User: Which surface does the binder cover on this target, a Rieske (2Fe-2S) iron-sulfur domain protein from Actinomycetes?

Target: MSDENETATRQEEDRWVTVASMEDLWEGDLQAVAVDGEEVLLVHLESGELRAYQGTCPHQERTLGDSDLDGDLLVCTGHHWEFDARTGNGLNPMGCKLFTYPVRADGEDIQILLPPPGTPRHYRYTATLEPR

Starting minibinder, 94 residues: QNRARRELEAVQRRVEEAARRSGDERRFRRIRRRFRRLLDNLPEDGSVAEYIFYIRAYRRALSRAGRRLPALRGFFRGLYKQLYKEQRRLRRLQ

Computed backbone of the complex, before any changes:
């Protein structure tokens, strides 16, 4: 009985999924994509590194897909909240943070490590919410 | 700022030329319309910050065009890189 249930739990594990192509996300650019019913922000830093974050601003959940990216500075267009694009940490105001997905390039494929369905995938700006 | 305007106008001219050479100008309708609107609204005596805003808008349009017209991705990416360089130059002037 116990050994037979191990394969059933595999469906609840994190999984790598292809969400975009390197050909379509150029250095210094960002793109919001829909993944598993959620919005994910992909960032291709000037350094060549990739980042993947929640696609909604923690303030009022406005899409970050229309954000300004200037070097390592990410600015939400709503109330101009500022984030460090390398880390997802809030800069103005400090103390907030973007939910971060592990991200990699596999050839031309941009992949993120996606948690199981139903797992929280964004932070809101409040001290009472615990992100997963 | 005059250099930034000349760069945007040059990029727009290259897109217009590409549209004529394609034999199917309808493929370029969306980016051509977007560029025309952007340039019409660009202040002649705009601030460095205003020009950076417009350059970013042009870059986004080029990126989207590259995704819609993959056969022309290299062409659009070249223009994108040209404008990204100009944006960085303007940033240093602030």
């Amino acid at each position: 009985m116990s050994d037979e249930n191990e394969t059933a739990t595999r469906q609840e594990e994190d999984r790598w999924v292809t969400v975009a192509s390197m050909e379509d996300l150029w250095e210094g650019d960002l793109q919001a994509v829909a993944v598993d019913g959620e919005e994910v922000l992909l960032v291709h830093l000037e350094s060549g590194e990739l980042r993947a974050y929640q696609g909604t601003c923690p303030h009022q959940e406005r899409t970050l897909g229309d954000s300004d990216l200037d070097g390592d500075l990410l600015v939400c267009t709503g109330h101009h909240w500022e984030f460090d694009a390398r880390t997802g940490n809030g800069l103005n105001p400090m103390g907030c943070k973007l939910f971060t997905y592990p991200v990699r390039a596999d050839g031309e494929d941009i992949q993120i490590l996606l948690p199981p369905p139903g797992t929280p995938r964004h932070y809101r700006y409040t001290a009472t919410l615990e992100p997963r | 700022q005059n250099r930034a305007r000349r760069e945007l106008e040059a990029v727009q001219r290259r897109v217009e030329e590409a549209a004529r050479r394609s034999g199917d100008e309808r493929r370029f309708r969306r980016i051509r319309r977007r560029f025309r609107r952007l340039l019409d609204n660009l202040p002649e005596d705009g601030s460095v910050a205003e020009y950076i805003f417009y350059i970013r808008a042009y870059r986004r349009a080029l990126s989207r065009a590259g995704r819609r017209l993959p056969a022309l991705r290299g062409f659009f990416r070249g223009l994108y890189k040209q404008l990204y360089k100009e944006q960085r130059r303007l940033r240093r002037l602030q």

Model: It covers an acidic patch: target residues M22 to Q31, including the aromatic W26, along with E46 and the stretch from G65 to G71. The binder faces it with its arginine-rich third and fourth helices. All structures and binding changes here are computed predictions, not observations. Each design is compared with the reference, the best design up to that point.

User: What does R67K+R91K do? Binder R67 lies against target D24 and Q31 and hydrogen-bonds to the D24 backbone, while R91 forms a salt bridge with D70.

Model: It is predicted to bind more weakly, so the start remains the reference. K67 only rests against D24, and K91 has no lasting contact. Lysine keeps the charge, but probably cannot match the reach and hydrogen bonding of arginine's guanidinium group.

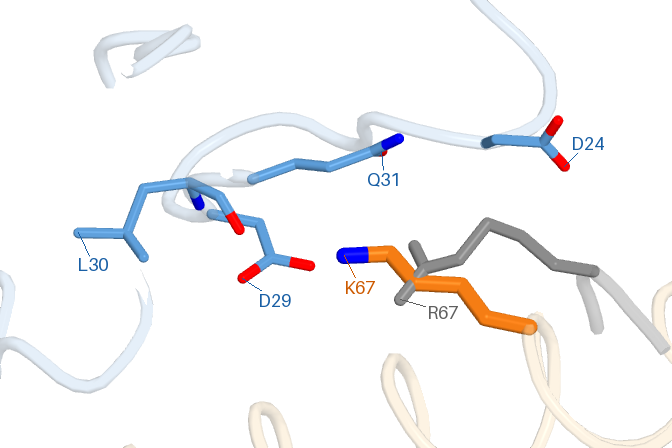
R67K near target D24, D29 and Q31, with the old side chain gray, the new one orange and target residues blue. The close-ups each come from a single predicted structure, whose polar contacts are dashed; the text counts only contacts that most of the models share.

User: And R64E+G66A+R88Q? Binder R64 grazes target D66, G66 grazes W26, and R88 has no regular partner.

Model: Predicted binding is stronger, and this becomes the reference. A66 sits against W26, while E64 and Q88 make no stable contact. Alanine's methyl group may fill space beside the ring and steady the helix, though its share cannot be separated from the others'.

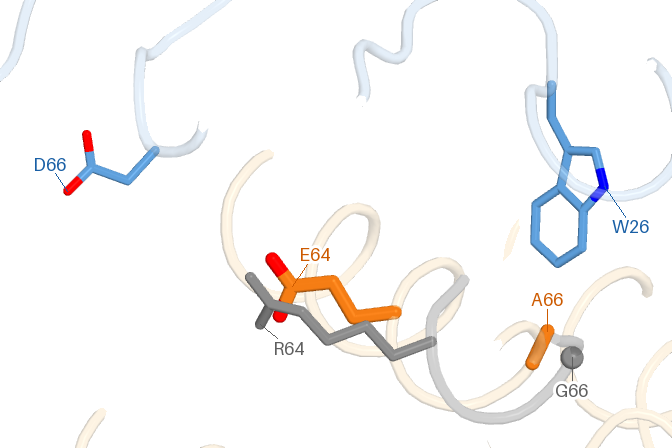
G66A and R64E with target W26 and D66.

User: What about R56K+R77L+Y80S? Binder R56 now pairs with target D68 and D70. R77 and Y80 both touch W26, with R77 also pairing with E27 and Y80 bonding to its backbone.

Model: The set is predicted to be very harmful, and no reliable binding mode emerges. Serine lacks a ring to lay against W26, and leucine cannot pair with E27, so several supports probably go at once.

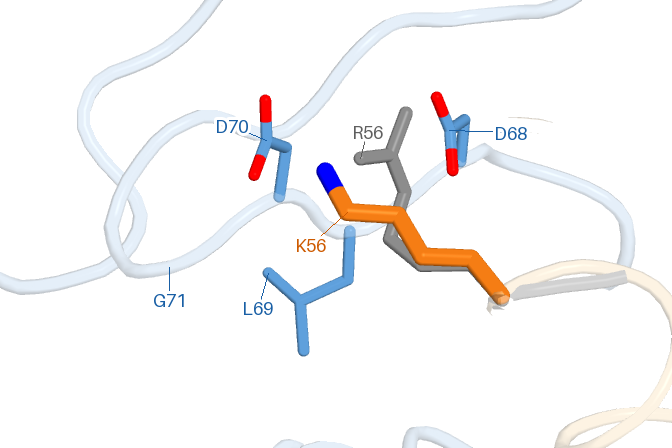
R56K overlaid on the reference pose, near target D68 and D70.

User: How does R56L+R67E fare? Binder R56 pairs with target D68 and D70, and R67 now pairs with D29 as well as touching D24 and Q31.

Model: It is predicted to bind far more weakly, with its placement uncertain. Leucine cannot form salt bridges, and glutamate would likely be repelled by D24 and D29.

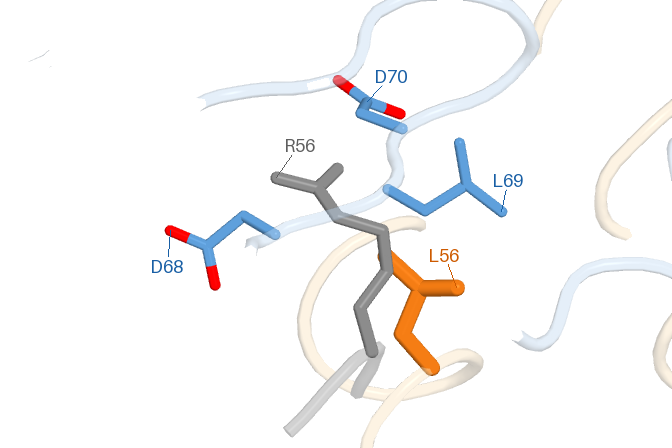
R56L near target D68, L69 and D70.

User: What follows from F53R+R77K+Y80H? Binder F53 rests on target D68, while R77 and Y80 hold W26 and E27.

Model: Predicted binding is much weaker. K77 and H80 still touch W26 but lose the links to E27, R53 finds no partner, and R56 loses its salt bridge to D68. New links form from R59 and Q87 to target E46 and from R60 to D68, suggesting a rearranged interface that fails to compensate.

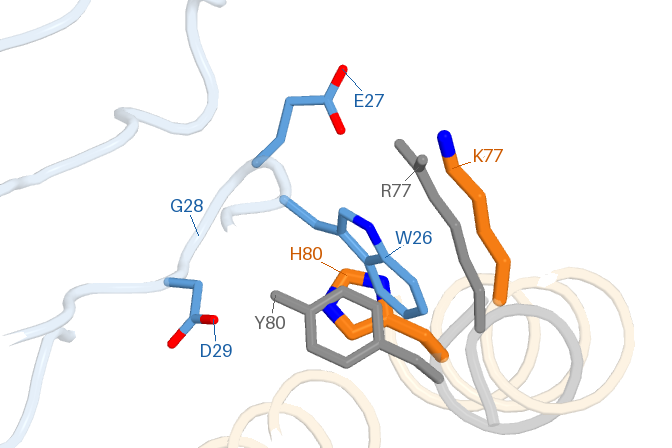
Y80H and R77K with target W26, E27 and D29.

User: And F53L+Q87E? Binder F53 lies on target D68, and Q87 just brushes E46.

Model: This pair is predicted to be very harmful, leaving no trustworthy arrangement. Those modest contacts hardly explain so large a loss, though repulsion between E87 and target E46 could contribute.

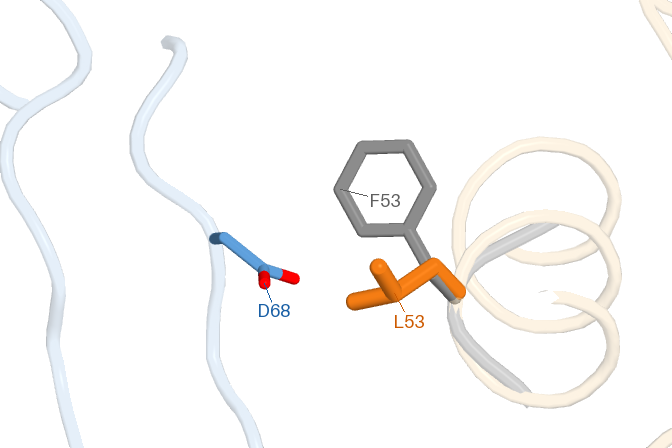
F53L overlaid on the reference pose, beside target D68.

User: What happens with R56K+S63Y+R73L? Binder R56 pairs with target D68 and D70, S63 touches W26 and hydrogen-bonds to D29, and R73 pairs with E23 and D24.

Model: Binding is predicted to be far weaker, and the binder has no clear position. Tyrosine may be too large for serine's place beside W26, and leucine removes the charge facing E23 and D24.

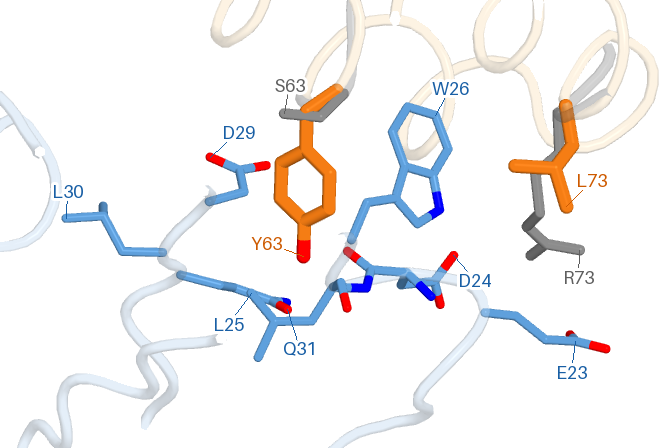
S63Y and R73L overlaid on the reference pose, near target E23, D24, W26 and D29.

User: How about R67Y+R77S+Y84N? Binder R67 contacts target D24, D29 and Q31, R77 contacts W26 and E27, and Y84 leans on E46.

Model: The design is predicted to bind much more weakly and cannot be placed with confidence. It gives up positive charges and shortens the side chains facing W26 and E46, plausibly costing both attraction and packing.

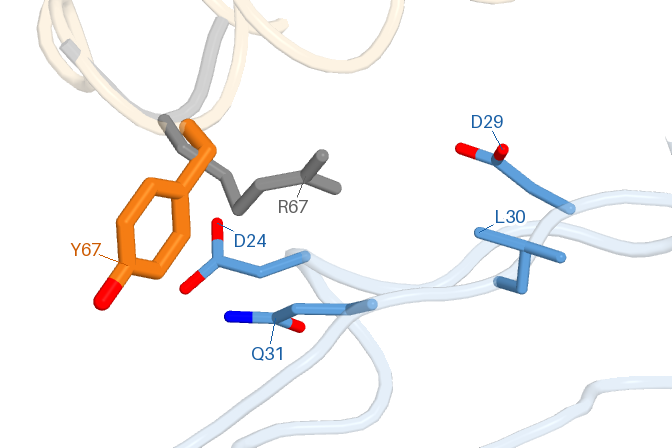
R67Y overlaid on the reference pose, near target D24, D29 and Q31.

User: What of R60K+R77Q+Y80F? Binder R60 hydrogen-bonds to the backbone of target G65. R77 and Y80 flank W26 and both link to E27.

Model: Predicted binding is far weaker. K60 keeps the G65 bond, Q77 and F80 stay on W26, and F80 also touches D29. However, the E27 links from positions 77 and 80 vanish, as does the one from binder R59. Covering W26 seems insufficient without polar bonds such as that from tyrosine's hydroxyl.

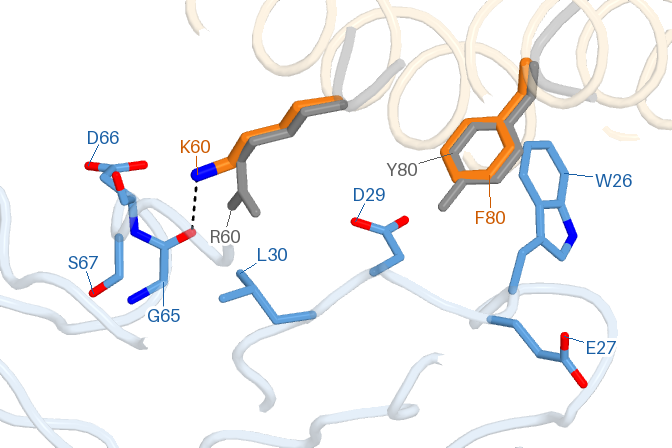
R60K and Y80F with target W26, E27, D29 and G65.

User: And R67Q+F76V+R77W? Binder R67 and R77 form salt bridges with target D29 and E27 respectively, and F76 skims W26.

Model: Together they are predicted to be very harmful, with no dependable pose. Neither replacement for arginine is charged, and valine's branched side chain may suit the helix poorly.

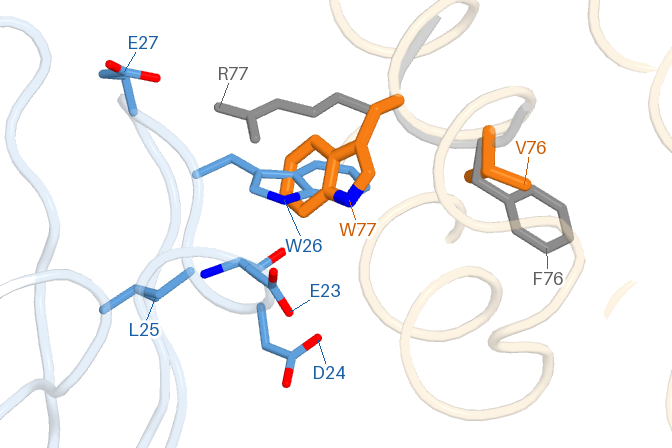
R77W and F76V overlaid on the reference pose, near target W26 and E27.

User: What does R60E+F76Y+Y84F give? Binder R60 bonds to the target's G65 backbone, F76 lightly touches W26, and Y84 rests on E46.

Model: It is predicted to bind far more weakly, and its position is unresolved. The aromatic swaps are chemically small, so E60 is the likeliest cause: it cannot donate that hydrogen bond, and it sits near several target aspartates.

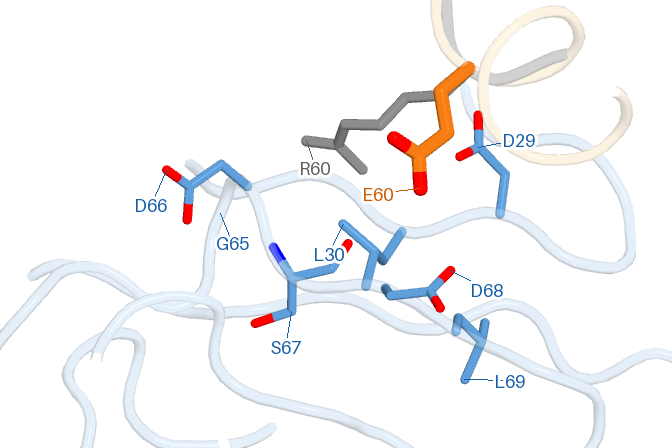
R60E overlaid on the reference pose, near target D29, G65, D66 and D68.

User: How does R67Y+R73Q compare? Binder R67 engages target D24, D29 and Q31, and R73 pairs with E23 and D24.

Model: Predicted binding is again much weaker, without a credible complex. Both replacements are neutral, probably leaving the acidic cluster around D24 short of positive partners.

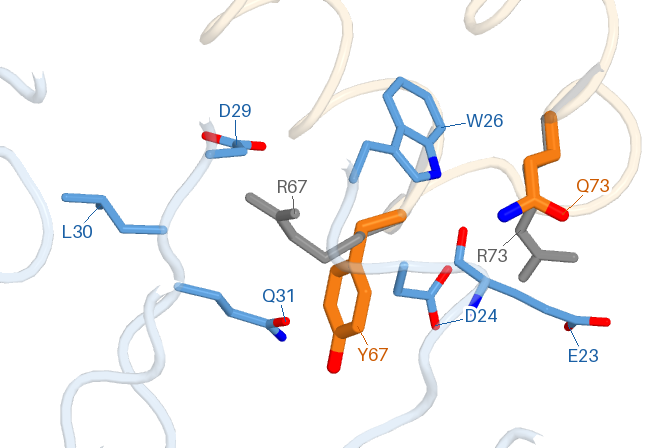
R67Y and R73Q overlaid on the reference pose, near target E23, D24 and D29.

User: What about R59P+R77K? Binder R59 bonds to the backbone of target E27, while R77 pairs with E27's side chain and touches W26.

Model: The pair is predicted to be very harmful, and no convincing pose results. Proline lacks the backbone hydrogen that a helix needs, so it may distort the third helix in the middle of the interface.

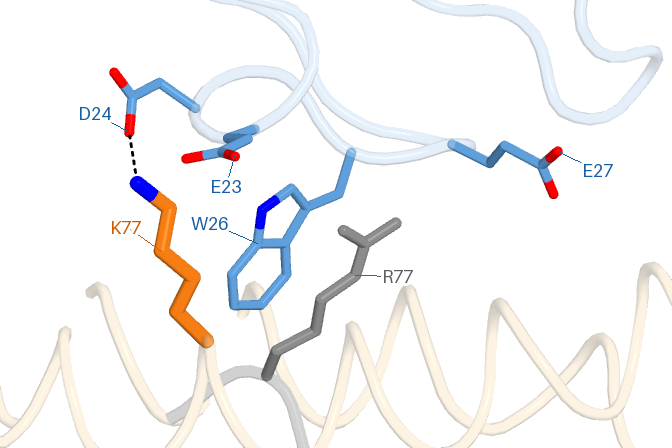
R77K near target W26 and E27.

User: And Q12H+R59K? Binder Q12, in the first helix, has no lasting target contact, and R59 bonds to the E27 backbone.

Model: This design is predicted to bind more tightly and becomes the reference. Neither new residue holds a steady contact, and R77 loses its salt bridge to E27. The contacts do not explain the gain, but they suggest those particular links are dispensable.

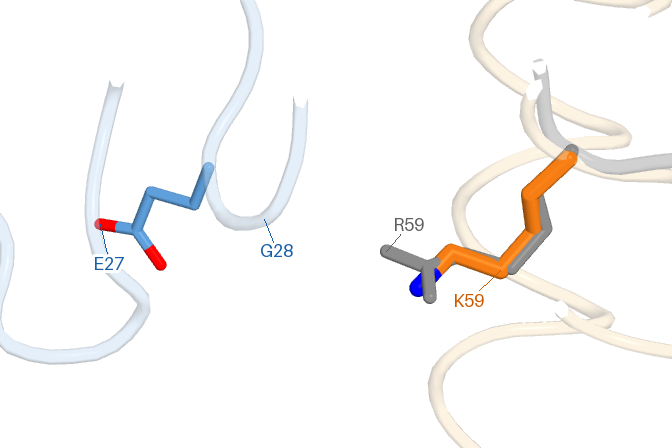
R59K near target E27 and G28.

User: What does F53Y+K59R+Y84L do? Binder F53 now only grazes target D68, K59 has no regular partner, and Y84 lies on E46.

Model: Predicted binding is stronger, making this the reference. The restored R59 bonds to the G28 backbone, L84 stays against E46, and Y53 makes no stable contact. Binder R60, Q87 and Q88 gain hydrogen bonds to the G65 backbone, D70 and E46 respectively, while R56 stops packing against D70 and R67 against Q31. The smaller leucine may let the fourth helix settle closer, but no design tests it alone.

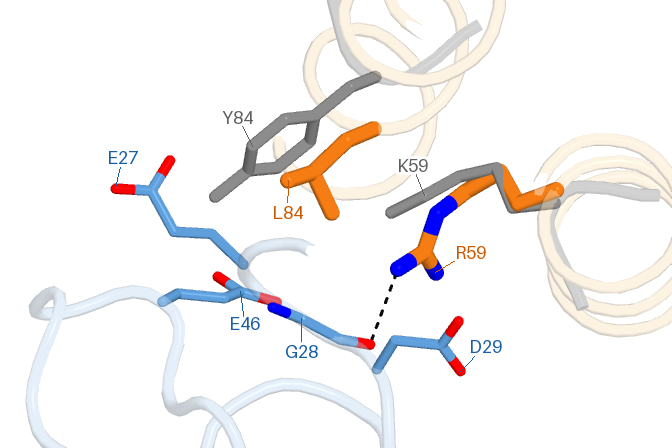
Y84L and K59R with target G28 and E46.

User: How does R67S+L84D+Q88R fare? Binder R67 touches target D24 and bonds to its backbone. L84 and Q88 both meet E46, Q88 through a hydrogen bond.

Model: It is predicted to bind much more weakly, with no reliable placement. Serine is probably too short to reach D24, and D84 would put a negative charge against E46, which R88 apparently cannot offset.

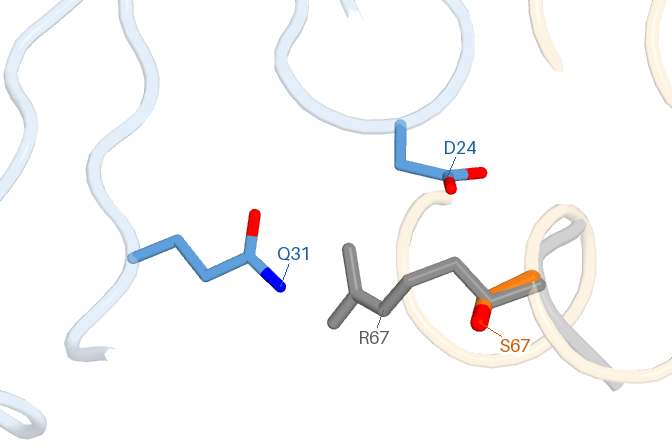
R67S overlaid on the reference pose, near target D24 and Q31.

User: And R14E+V48I+A71E? None of these binder residues, in the first helix, third helix and a loop respectively, keeps contact with the target.

Model: They are predicted to be harmless, with binding about the same, so the reference stays. The new residues make no lasting contacts either, suggesting that added negative charge is tolerated away from the interface.

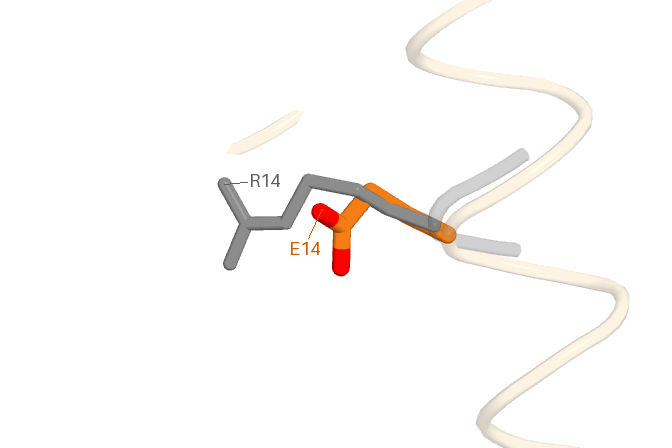
R14E, with no target residue close enough to be drawn.

User: What about R77K+K81E? Binder R77 now touches only target W26, and K81 has no regular partner.

Model: Predicted binding is essentially unchanged, and the reference stays. K77 still lies on W26, and E81 makes no stable contact. Lysine's long chain seems adequate here, hinting that the earlier losses involving R77K owe more to the accompanying substitutions, although the reference has since changed.

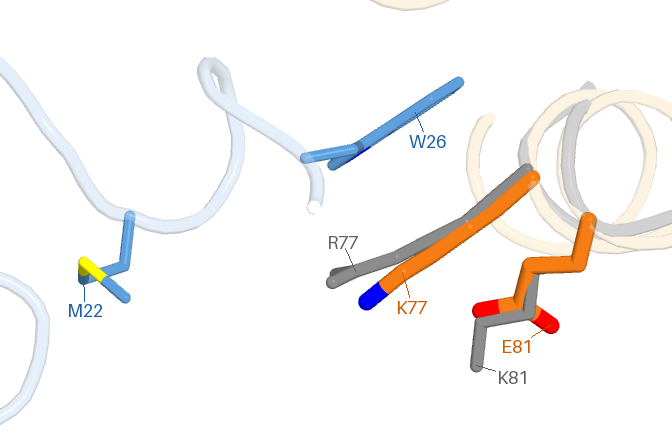
R77K and K81E with target M22 and W26.

User: What happens with R56N+S63L+Y80G? Binder R56 pairs with target D68, S63 touches W26 and bonds to D29, and Y80 lies on W26 and E27, bonding to the E27 and D29 backbones.

Model: The combination is predicted to be very harmful, and the pose is uncertain. It removes a charge, both hydroxyls and the aromatic ring, which likely dismantles the center of the interface.

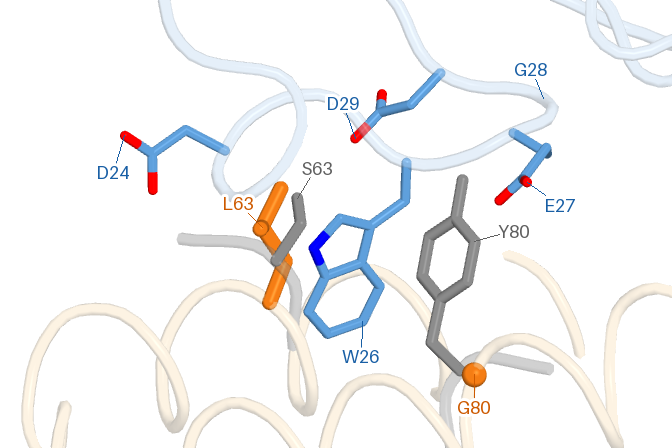
S63L and Y80G overlaid on the reference pose, near target W26, E27 and D29.

User: Which design is best overall?

Model: The one reached with F53Y+K59R+Y84L, which differs from the start by Q12H+F53Y+R64E+G66A+Y84L+R88Q. It is predicted to bind far more tightly than the start, with a confidently modelled interface.

Its sequence: QNRARRELEAVHRRVEEAARRSGDERRFRRIRRRFRRLLDNLPEDGSVAEYIYYIRAYRRALSEAARRLPALRGFFRGLYKQLLKEQQRLRRLQ

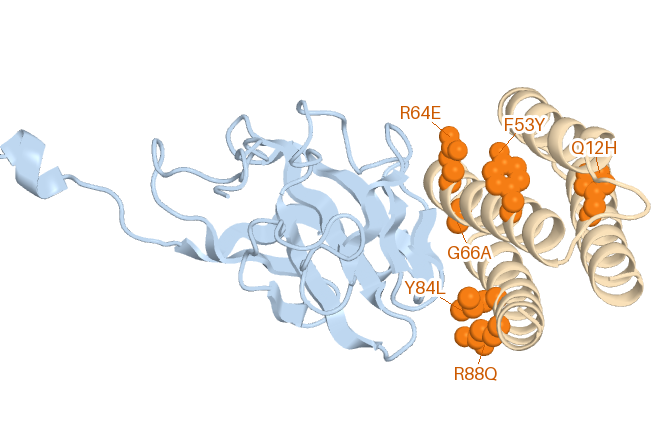
The final complex, with the target pale blue, the binder pale orange and side chains that differ from the start as orange spheres.

User: So what does this target want from a binder?

Model: The predictions favor close packing around target W26, surrounded by positive charges and hydrogen-bond donors. At the center they favor small side chains at binder S63 and A66, a long arginine or lysine at 77, and Y80, whose ring covers W26 while its hydroxyl can reach the target backbone.

Around this, they favor arginines: R56 for target D68, R60 for D29 and the G65 and S67 backbones, R67 for D24, R73 for E23 and D24, and R91 for E46 and D70. R59 bonds to the G28 backbone, though lysine is tolerated there. Neutral L84 and Q88 suit target E46, and Q87 suits D70.

They disfavor acidic residues at binder positions 60, 67, 84 and 87, bulk at 63, proline at 59, and replacing R56, R67, R73 or Y80. Because every design combines substitutions, each single-position preference remains an inference.